Student: The target is an ABM domain-containing protein: MVDIGGVRLSGRMICATKAEADAVRQHLDAHIERTRAEPGCLLFEITPLGGGHAWSVEELWTDAPTFREHQRRAADSAWGRATAGIERRYRVEGLTPED

The starting nanobody, numbered sequentially along its chain, is: EVQLLESGGGEVQPGGSLRLSCAASGFTLGDYAMSWYRQAPGKQREWVSIINYNGATYYAESVKGRFTISRDNAKNTLYLQMSSLRAEDTAVYYCARFRPLTDDEGPSIFYLYWGQGTLVTVKP

The two are predicted to dock like this:
């Protein structure tokens, strides 16, 4: 348990096709490297699960503004474009609409 | 196999200092965000500090300015330098690393590898 008053995201990306899984594998390393360099990134772990079609995703950010800036950048990136259609089952804590 | 071993705890007077160590094996410590937690008697385990991938450090408000997290990647060891200790700092201190979900675990909990802990007692 991490209780640092920031924003945490936990969940899975679940690929329906080999093409989706290939897109993850192609872009993942660059996405991780960029994300870990962003302000406010405390933890960013994307780990393959068995079977080759799903990844666990675990994130911790210092505050809502740094988390939102990350989401904006990631959506506009090659990672975001290549993985946009992939199912995500996430839980986000520490974030409100006013943030 | 991931293993974490804390040491350096003991008894200290209020205002005193201690340095905790956590020897890591089974992984390269510098590749991961690493944390300290503590658990006082009868209380839930609480976060104390984290050092991230790039060496940036963050602290719980209750310890900010008094505790310093650091690491020595050559020794694969994490440290917590504690100063200006207070009675409320009395706890078992654990170092921790994030553990990924397995296929059958839900996303609602961050799972951690833990050490066995080292006891810090600040006398009243």
């Amino acid at each position: 348990m991490v209780d640092i008053g920031g924003v945490r995201l936990s969940g899975r990306m679940i690929c329906a096709t080999k093409a989706e899984a290939d897109a993850v594998r192609q872009h993942l390393d660059a996405h991780i490297e960029r994300t870990r360099a962003e302000p406010g990134c405390l933890l960013f772990e994307i780990t393959p699960l068995g079977g080759g079609h799903a990844w666990s995703v675990e994130e911790l950010w210092t505050d809502a503004p740094t988390f939102r800036e990350h989401q904006r950048r990631a959506a506009d990136s090659a990672w975001g474009r290549a993985t946009a259609g992939i199912e995500r089952r996430y839980r986000v804590e520490g974030l409100t609409p006013e943030d | 196999e991931v293993q974490l071993l804390e040491s350096g705890g003991g008894e200290v007077q209020p205002g005193g200092s201690l340095r905790l160590s956590c020897a890591a094996s089974g992984f390269t410590l510098g590749d991961y965000a690493m944390s300290w937690y503590r658990q006082a008697p009868g209380k839930q385990r609480e976060w104390v500090s984290i050092i991230n991938y790039n060496g940036a450090t963050y602290y719980a408000e209750s310890v900010k300015g008094r505790f310093t997290i650091s690491r020595d990647n050559a020794k694969n060891t994490l440290y917590l330098q504690m100063s200006s200790l207070r009675a409320e700092d009395t706890a078992v201190y654990y170092c921790a690393r994030f553990r990924p979900l397995t296929d059958d675990e839900g996303p609602s909990i961050f799972y951690l590898y833990w050490g066995q802990g080292t006891l810090v007692t600040v006398k009243p």

All structures and binding changes here are computed predictions, not measurements. What does the binder edit S108G do?

Tutor: Computed binding goes up. In CDR3, Ser108 only grazes the target's Arg91 and Glu93, whereas Gly108 makes a backbone hydrogen bond to Ser10 on a target strand. Binder Pro107 also gains packing against Arg91. Glycine's flexibility may let the loop settle against the strand. This variant becomes the incumbent, on which further edits are made.

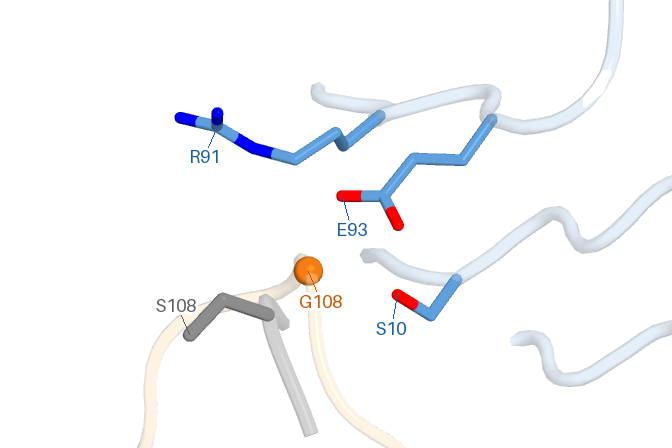
S108G is shown near target Ser10, Arg91 and Glu93, with the old side chain gray, the new one orange and target residues blue. Here and below, any dashes link polar atoms that lie close in one sampled model; some don't hold up in repeat predictions, and the text doesn't count them.

Student: What about F98P, P100A and T102S together?

Tutor: They are heavily disfavored by the calculation. In the incumbent's CDR3, Phe98 rests on target Leu43, Pro100 lies against target Thr47, and the Thr102 backbone hydrogen-bonds to target Arg12. The variant has no reliable placement. Adding one proline and removing another may reshape the loop, but no single edit can be blamed.

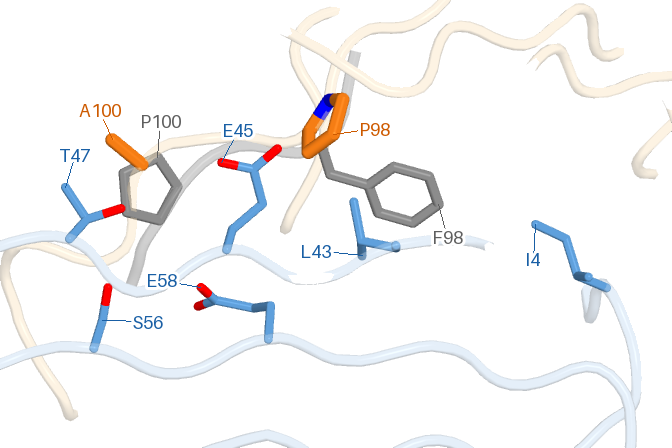
F98P and P100A are laid onto the incumbent's pose near target Leu43, Glu45 and Thr47.

Student: How do N54G, F98H and G106P fare?

Tutor: They are predicted to be tolerated, with about the same binding, so the incumbent stays. In CDR2, Gly54 gives up Asn54's hydrogen bond to the target's Arg36 backbone. In CDR3, His98 still meets target Leu43 and adds a hydrogen bond to target Glu58, while position 106 makes no lasting contact either way. Gains and losses may cancel.

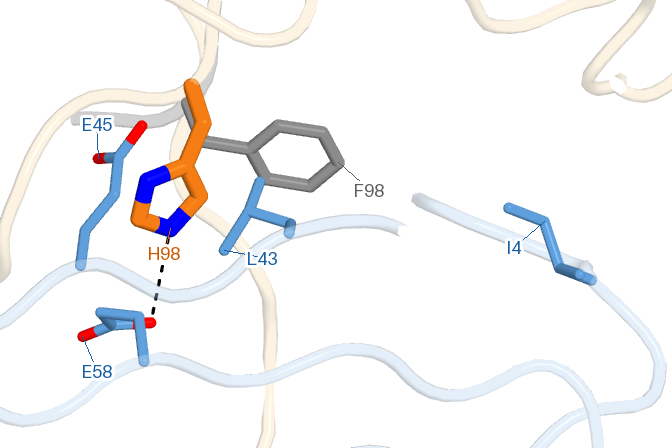
F98H is shown with target Leu43, Glu45 and Glu58.

Student: And F110V?

Tutor: The modelled interaction gets much weaker. Phe110 in CDR3 spreads across the target's Arg8, Ser10, Leu43, Glu58 and Leu60, while valine reaches only target Met1 and Arg8. A short, branched side chain probably cannot cover these strands as a broad ring does.

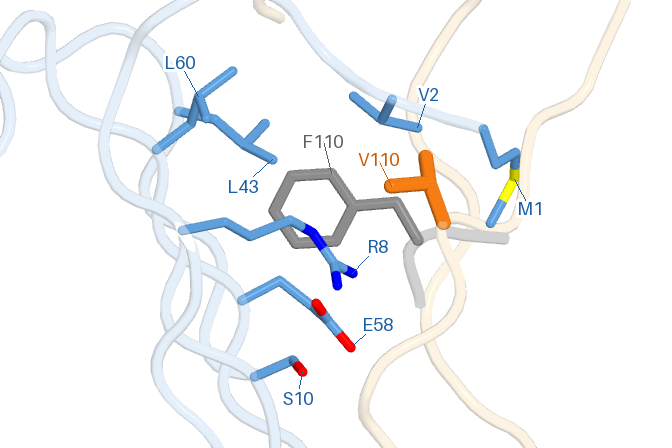
F110V appears among target Met1, Arg8, Ser10, Leu43, Glu58 and Leu60.

Student: What happens with N54R, Y58V and L112Y?

Tutor: This variant is superior by the score and becomes the incumbent. In CDR2, Arg54 trades the hydrogen bond to target Arg36 for packing against Ala37 in the same helix. Val58 keeps the tyrosine's contact with target Leu42 but loses target Thr62. In CDR3, Tyr112 reaches target Val2, where leucine had no consistent partner. The longer side chains may add useful surface, though their contributions cannot be separated.

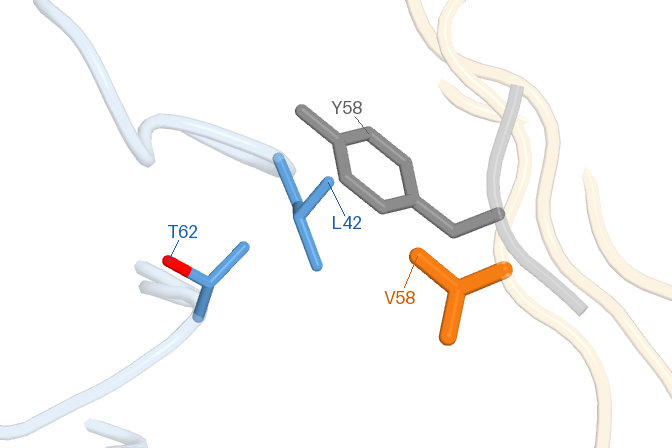
Y58V is shown beside target Leu42 and Thr62.

Student: What does N52Q do?

Tutor: Computed binding goes down. At this CDR2 position, both amides hydrogen-bond to the target's Cys41 backbone and lie against its Leu42, so the contacts do not explain the loss. Glutamine's extra methylene may be awkward to accommodate.

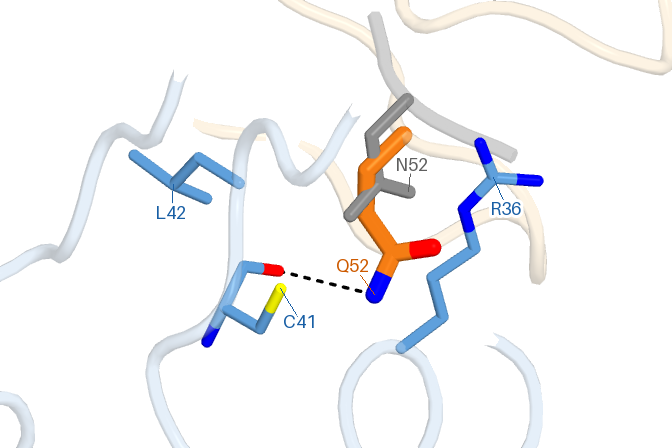
N52Q is shown with target Arg36, Cys41 and Leu42.

Student: How about D104W?

Tutor: It is predicted to be very damaging. Asp104 in CDR3 just brushes target Arg12. Tryptophan lies against target Gly11 and Arg12, but binder Leu101 loses its packing on both, and binder Glu105 loses its backbone hydrogen bond to Arg12. The bulky ring seems to displace more useful contacts than it supplies.

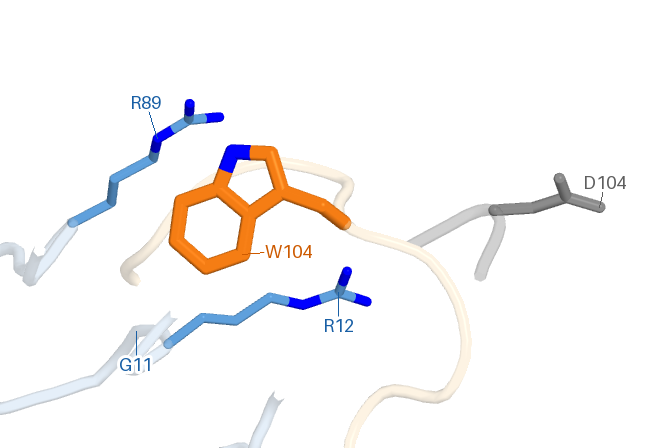
D104W is shown near target Gly11, Arg12 and Arg89, with the old binder laid onto the new pose.

Student: And the combination of N52W, P107V and I109L?

Tutor: It is far inferior by the score. The incumbent's Asn52 bonds to the target's Cys41 backbone, while in CDR3 Pro107 sits against target Gly11 and Arg91, and Ile109 skims target Ser10. The variant cannot be positioned with confidence. Crowding at 52 and a loop loosened by losing proline are both possible causes.

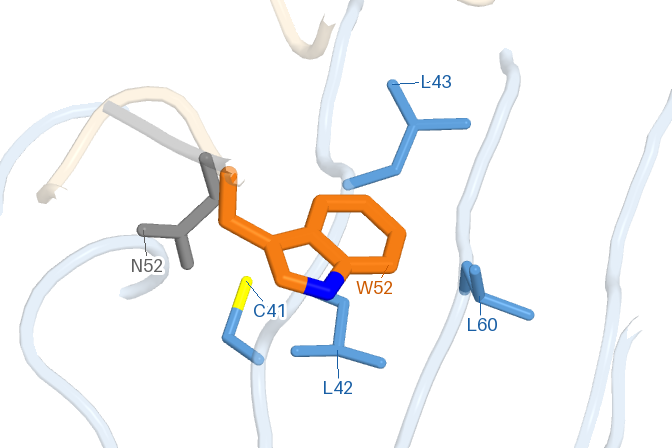
N52W is laid onto the incumbent's pose beside target Cys41, Leu42, Leu43 and Leu60.

Student: What about N52F alone?

Tutor: Computed binding falls sharply, and no dependable pose emerges. Phenylalanine is bulkier than asparagine, and its side chain cannot hydrogen-bond to target Cys41. Together with the glutamine and tryptophan variants, this suggests a site suited to a short, polar residue.

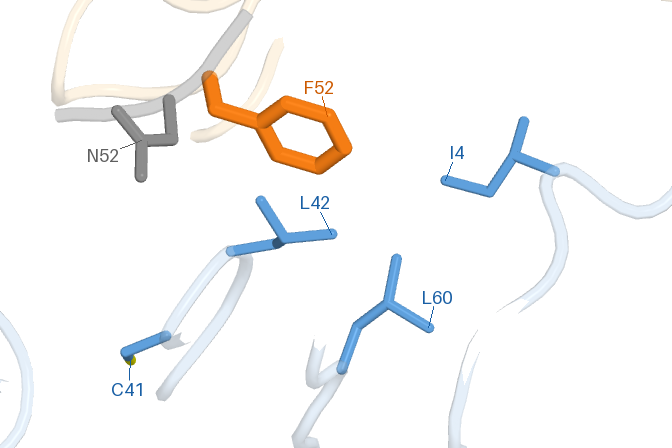
N52F appears with target Ile4, Cys41, Leu42 and Leu60.

Student: How do Y32F, Y53G and R99I turn out?

Tutor: The calculation strongly disfavors them. In the incumbent, Tyr32 of CDR1 touches target Glu45, and Arg99 of CDR3 hardly reaches target Glu58. Tyr53 of CDR2 lies against the target's Arg36 and Leu43, and hydrogen-bonds to its Glu45 and the backbone of its Phe44. The variant's placement is uncertain. Losing Tyr53 is a plausible cause, but this combination does not isolate it.

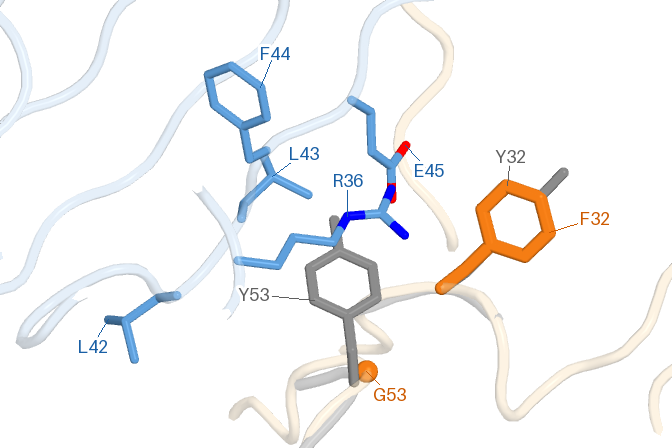
Y53G and Y32F are laid onto the incumbent's pose near target Arg36, Leu43, Phe44 and Glu45.

Student: And Y53N by itself?

Tutor: The modelled interaction gets far weaker, again without a trustworthy pose. Asparagine can form hydrogen bonds, but probably lacks the reach and flat surface that let tyrosine bridge the target's helix at Arg36 and its strand at Leu43 to Glu45.

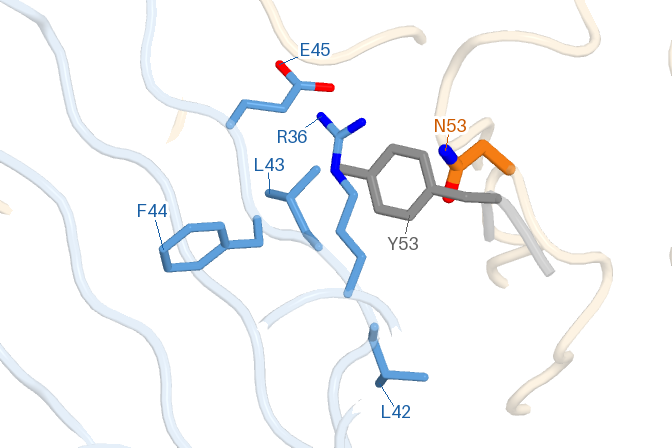
Y53N is shown with target Arg36, Leu43, Phe44 and Glu45.

Student: What does L101V do?

Tutor: It is inferior by the score. Leu101 in CDR3 nestles against target Gly11 and Arg12, and its backbone hydrogen-bonds to target Ser56. Valine makes only glancing contacts, and binder Pro107 loses its packing against target Arg91. Though still hydrophobic, valine appears too short to fill this space.

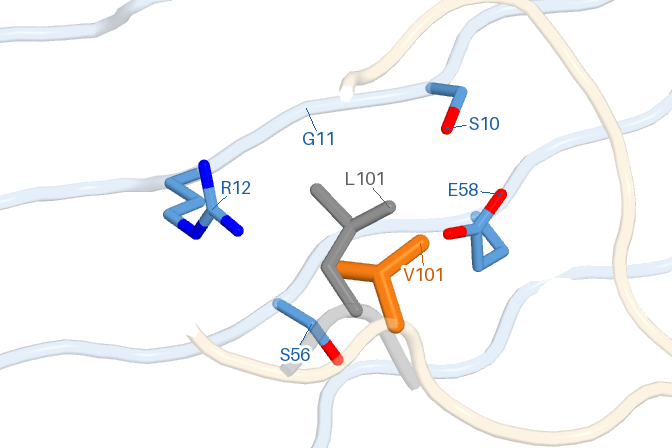
L101V appears near target Gly11, Arg12, Ser56 and Glu58.

Student: How does Y53D fare?

Tutor: Computed binding drops steeply, and the model finds no convincing arrangement. Aspartate removes the ring that meets target Arg36 and Leu43, and could put negative charge near target Glu45. Since neutral asparagine also fares badly, losing tyrosine's shape and reach is the likelier shared explanation.

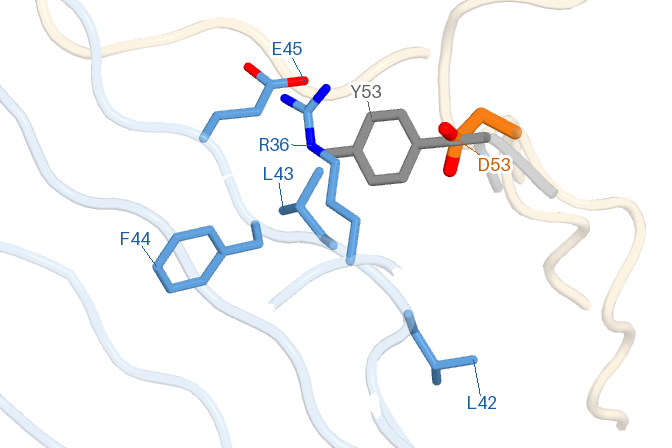
Y53D is shown beside target Arg36, Leu43, Phe44 and Glu45.

Student: What about F110K?

Tutor: It is disfavored by the calculation. In the current incumbent, Phe110 covers target Arg8 and Ser10. Lysine keeps the Arg8 contact and forms a salt bridge with target Glu93, but loses Ser10 and brings its positive charge close to that of Arg8. The salt bridge apparently does not repay those costs.

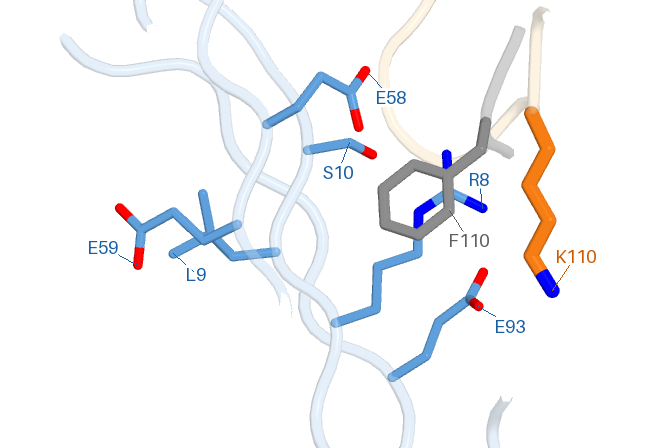
F110K is shown with target Arg8, Ser10 and Glu93.

Student: And P100N?

Tutor: It is predicted to be highly damaging. Asparagine keeps proline's contact with target Thr47 and even adds a hydrogen bond to it. However, binder Leu101 leaves target Gly11 and Arg12, and binder Tyr32 loses target Glu45. Proline's constrained backbone may hold CDR3 in a shape that positions its neighbors.

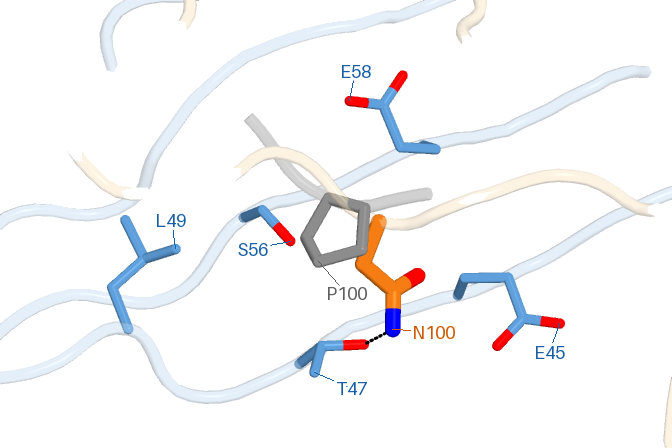
P100N appears among target Glu45, Thr47, Leu49 and Ser56.

Student: What happens with F110L?

Tutor: The modelled interaction gets weaker. Leucine contacts target Arg8 and Glu58 but loses target Ser10, and the binder's Leu101 and Pro107 lose their earlier packing. Leucine and lysine both seem to cost less than the shorter valine did in an earlier incumbent, which suggests that reach helps and a flat ring fits better still.

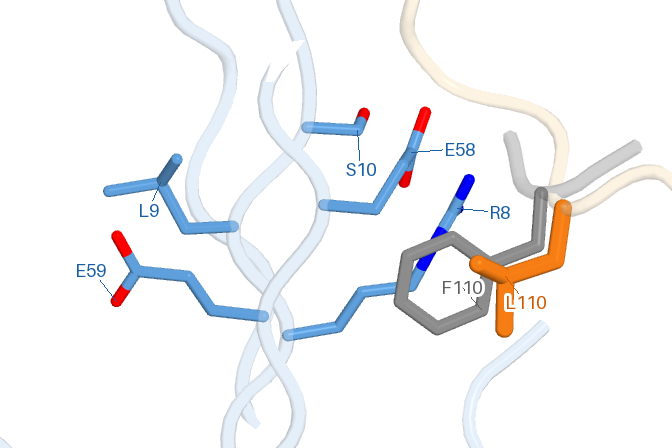
F110L is shown near target Arg8, Ser10 and Glu58.

Student: How about F98G?

Tutor: Computed binding goes up, and this variant becomes the incumbent. Gly98 gives up the ring's packing against target Leu43 and scarcely contacts target Glu45 and Glu58. Elsewhere, binder Ala33 gains a backbone hydrogen bond to Glu45, binder Tyr53 adds packing against that glutamate, and framework Gln44 meets target Met1. Removing the ring may let the surrounding binder surface seat more closely.

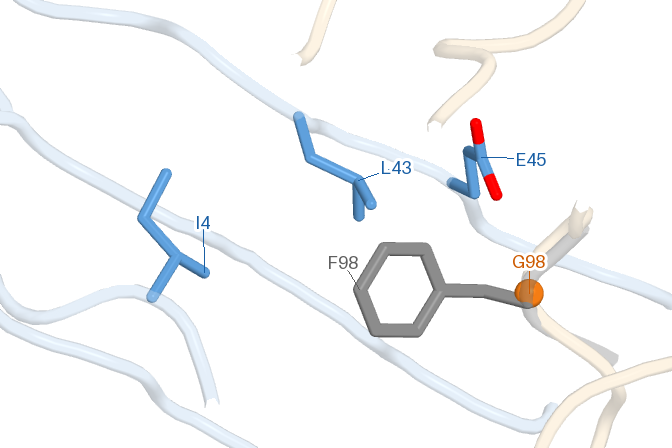
F98G is shown with target Ile4, Leu43 and Glu45.

Student: Which design ranks best overall?

Tutor: The one carrying S108G, N54R, Y58V, L112Y and F98G. It is far superior to the start by the score, and its interface is confidently predicted. Its sequence is: EVQLLESGGGEVQPGGSLRLSCAASGFTLGDYAMSWYRQAPGKQREWVSIINYRGATVYAESVKGRFTISRDNAKNTLYLQMSSLRAEDTAVYYCARGRPLTDDEGPGIFYYYWGQGTLVTVKP

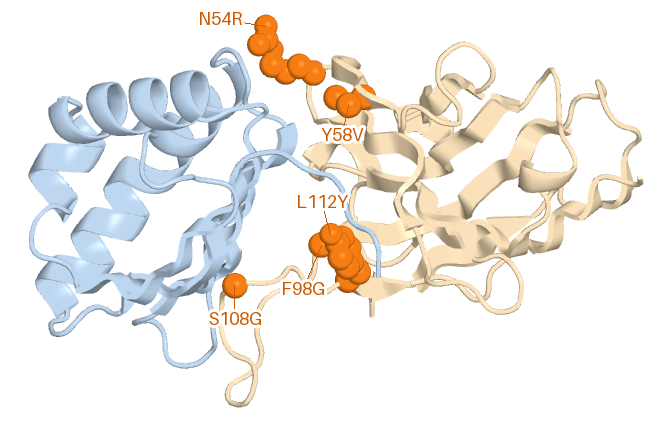
The whole complex shows the target in pale blue and the binder in pale orange, with side chains that differ from the start as orange spheres.

Student: What does this target want from a binder?

Tutor: In CDR2, the predictions favor a short amide at 52 for the target's Cys41 backbone, and tyrosine at 53 to span target Arg36 and Leu43 to Glu45. In CDR3, they favor proline at 100, leucine at 101 against target Gly11 and Arg12, and phenylalanine at 110 over target Arg8 and Ser10. Glycine suits 98 and 108, apparently by allowing backbone hydrogen bonds from the binder to target Glu45 and Ser10.

Binder Arg54, Val58 and Tyr112 are supported only as a set. In the best design's model, Tyr112 joins framework residues, including Tyr37, Gln44 and Trp47, around the target's first four residues.

The predictions argue against enlarging binder position 52, shrinking 53, 101 or 110, replacing Pro100, or putting a bulky ring at 104. They also give little reward for a new hydrogen bond or salt bridge that comes at the expense of Leu101's packing.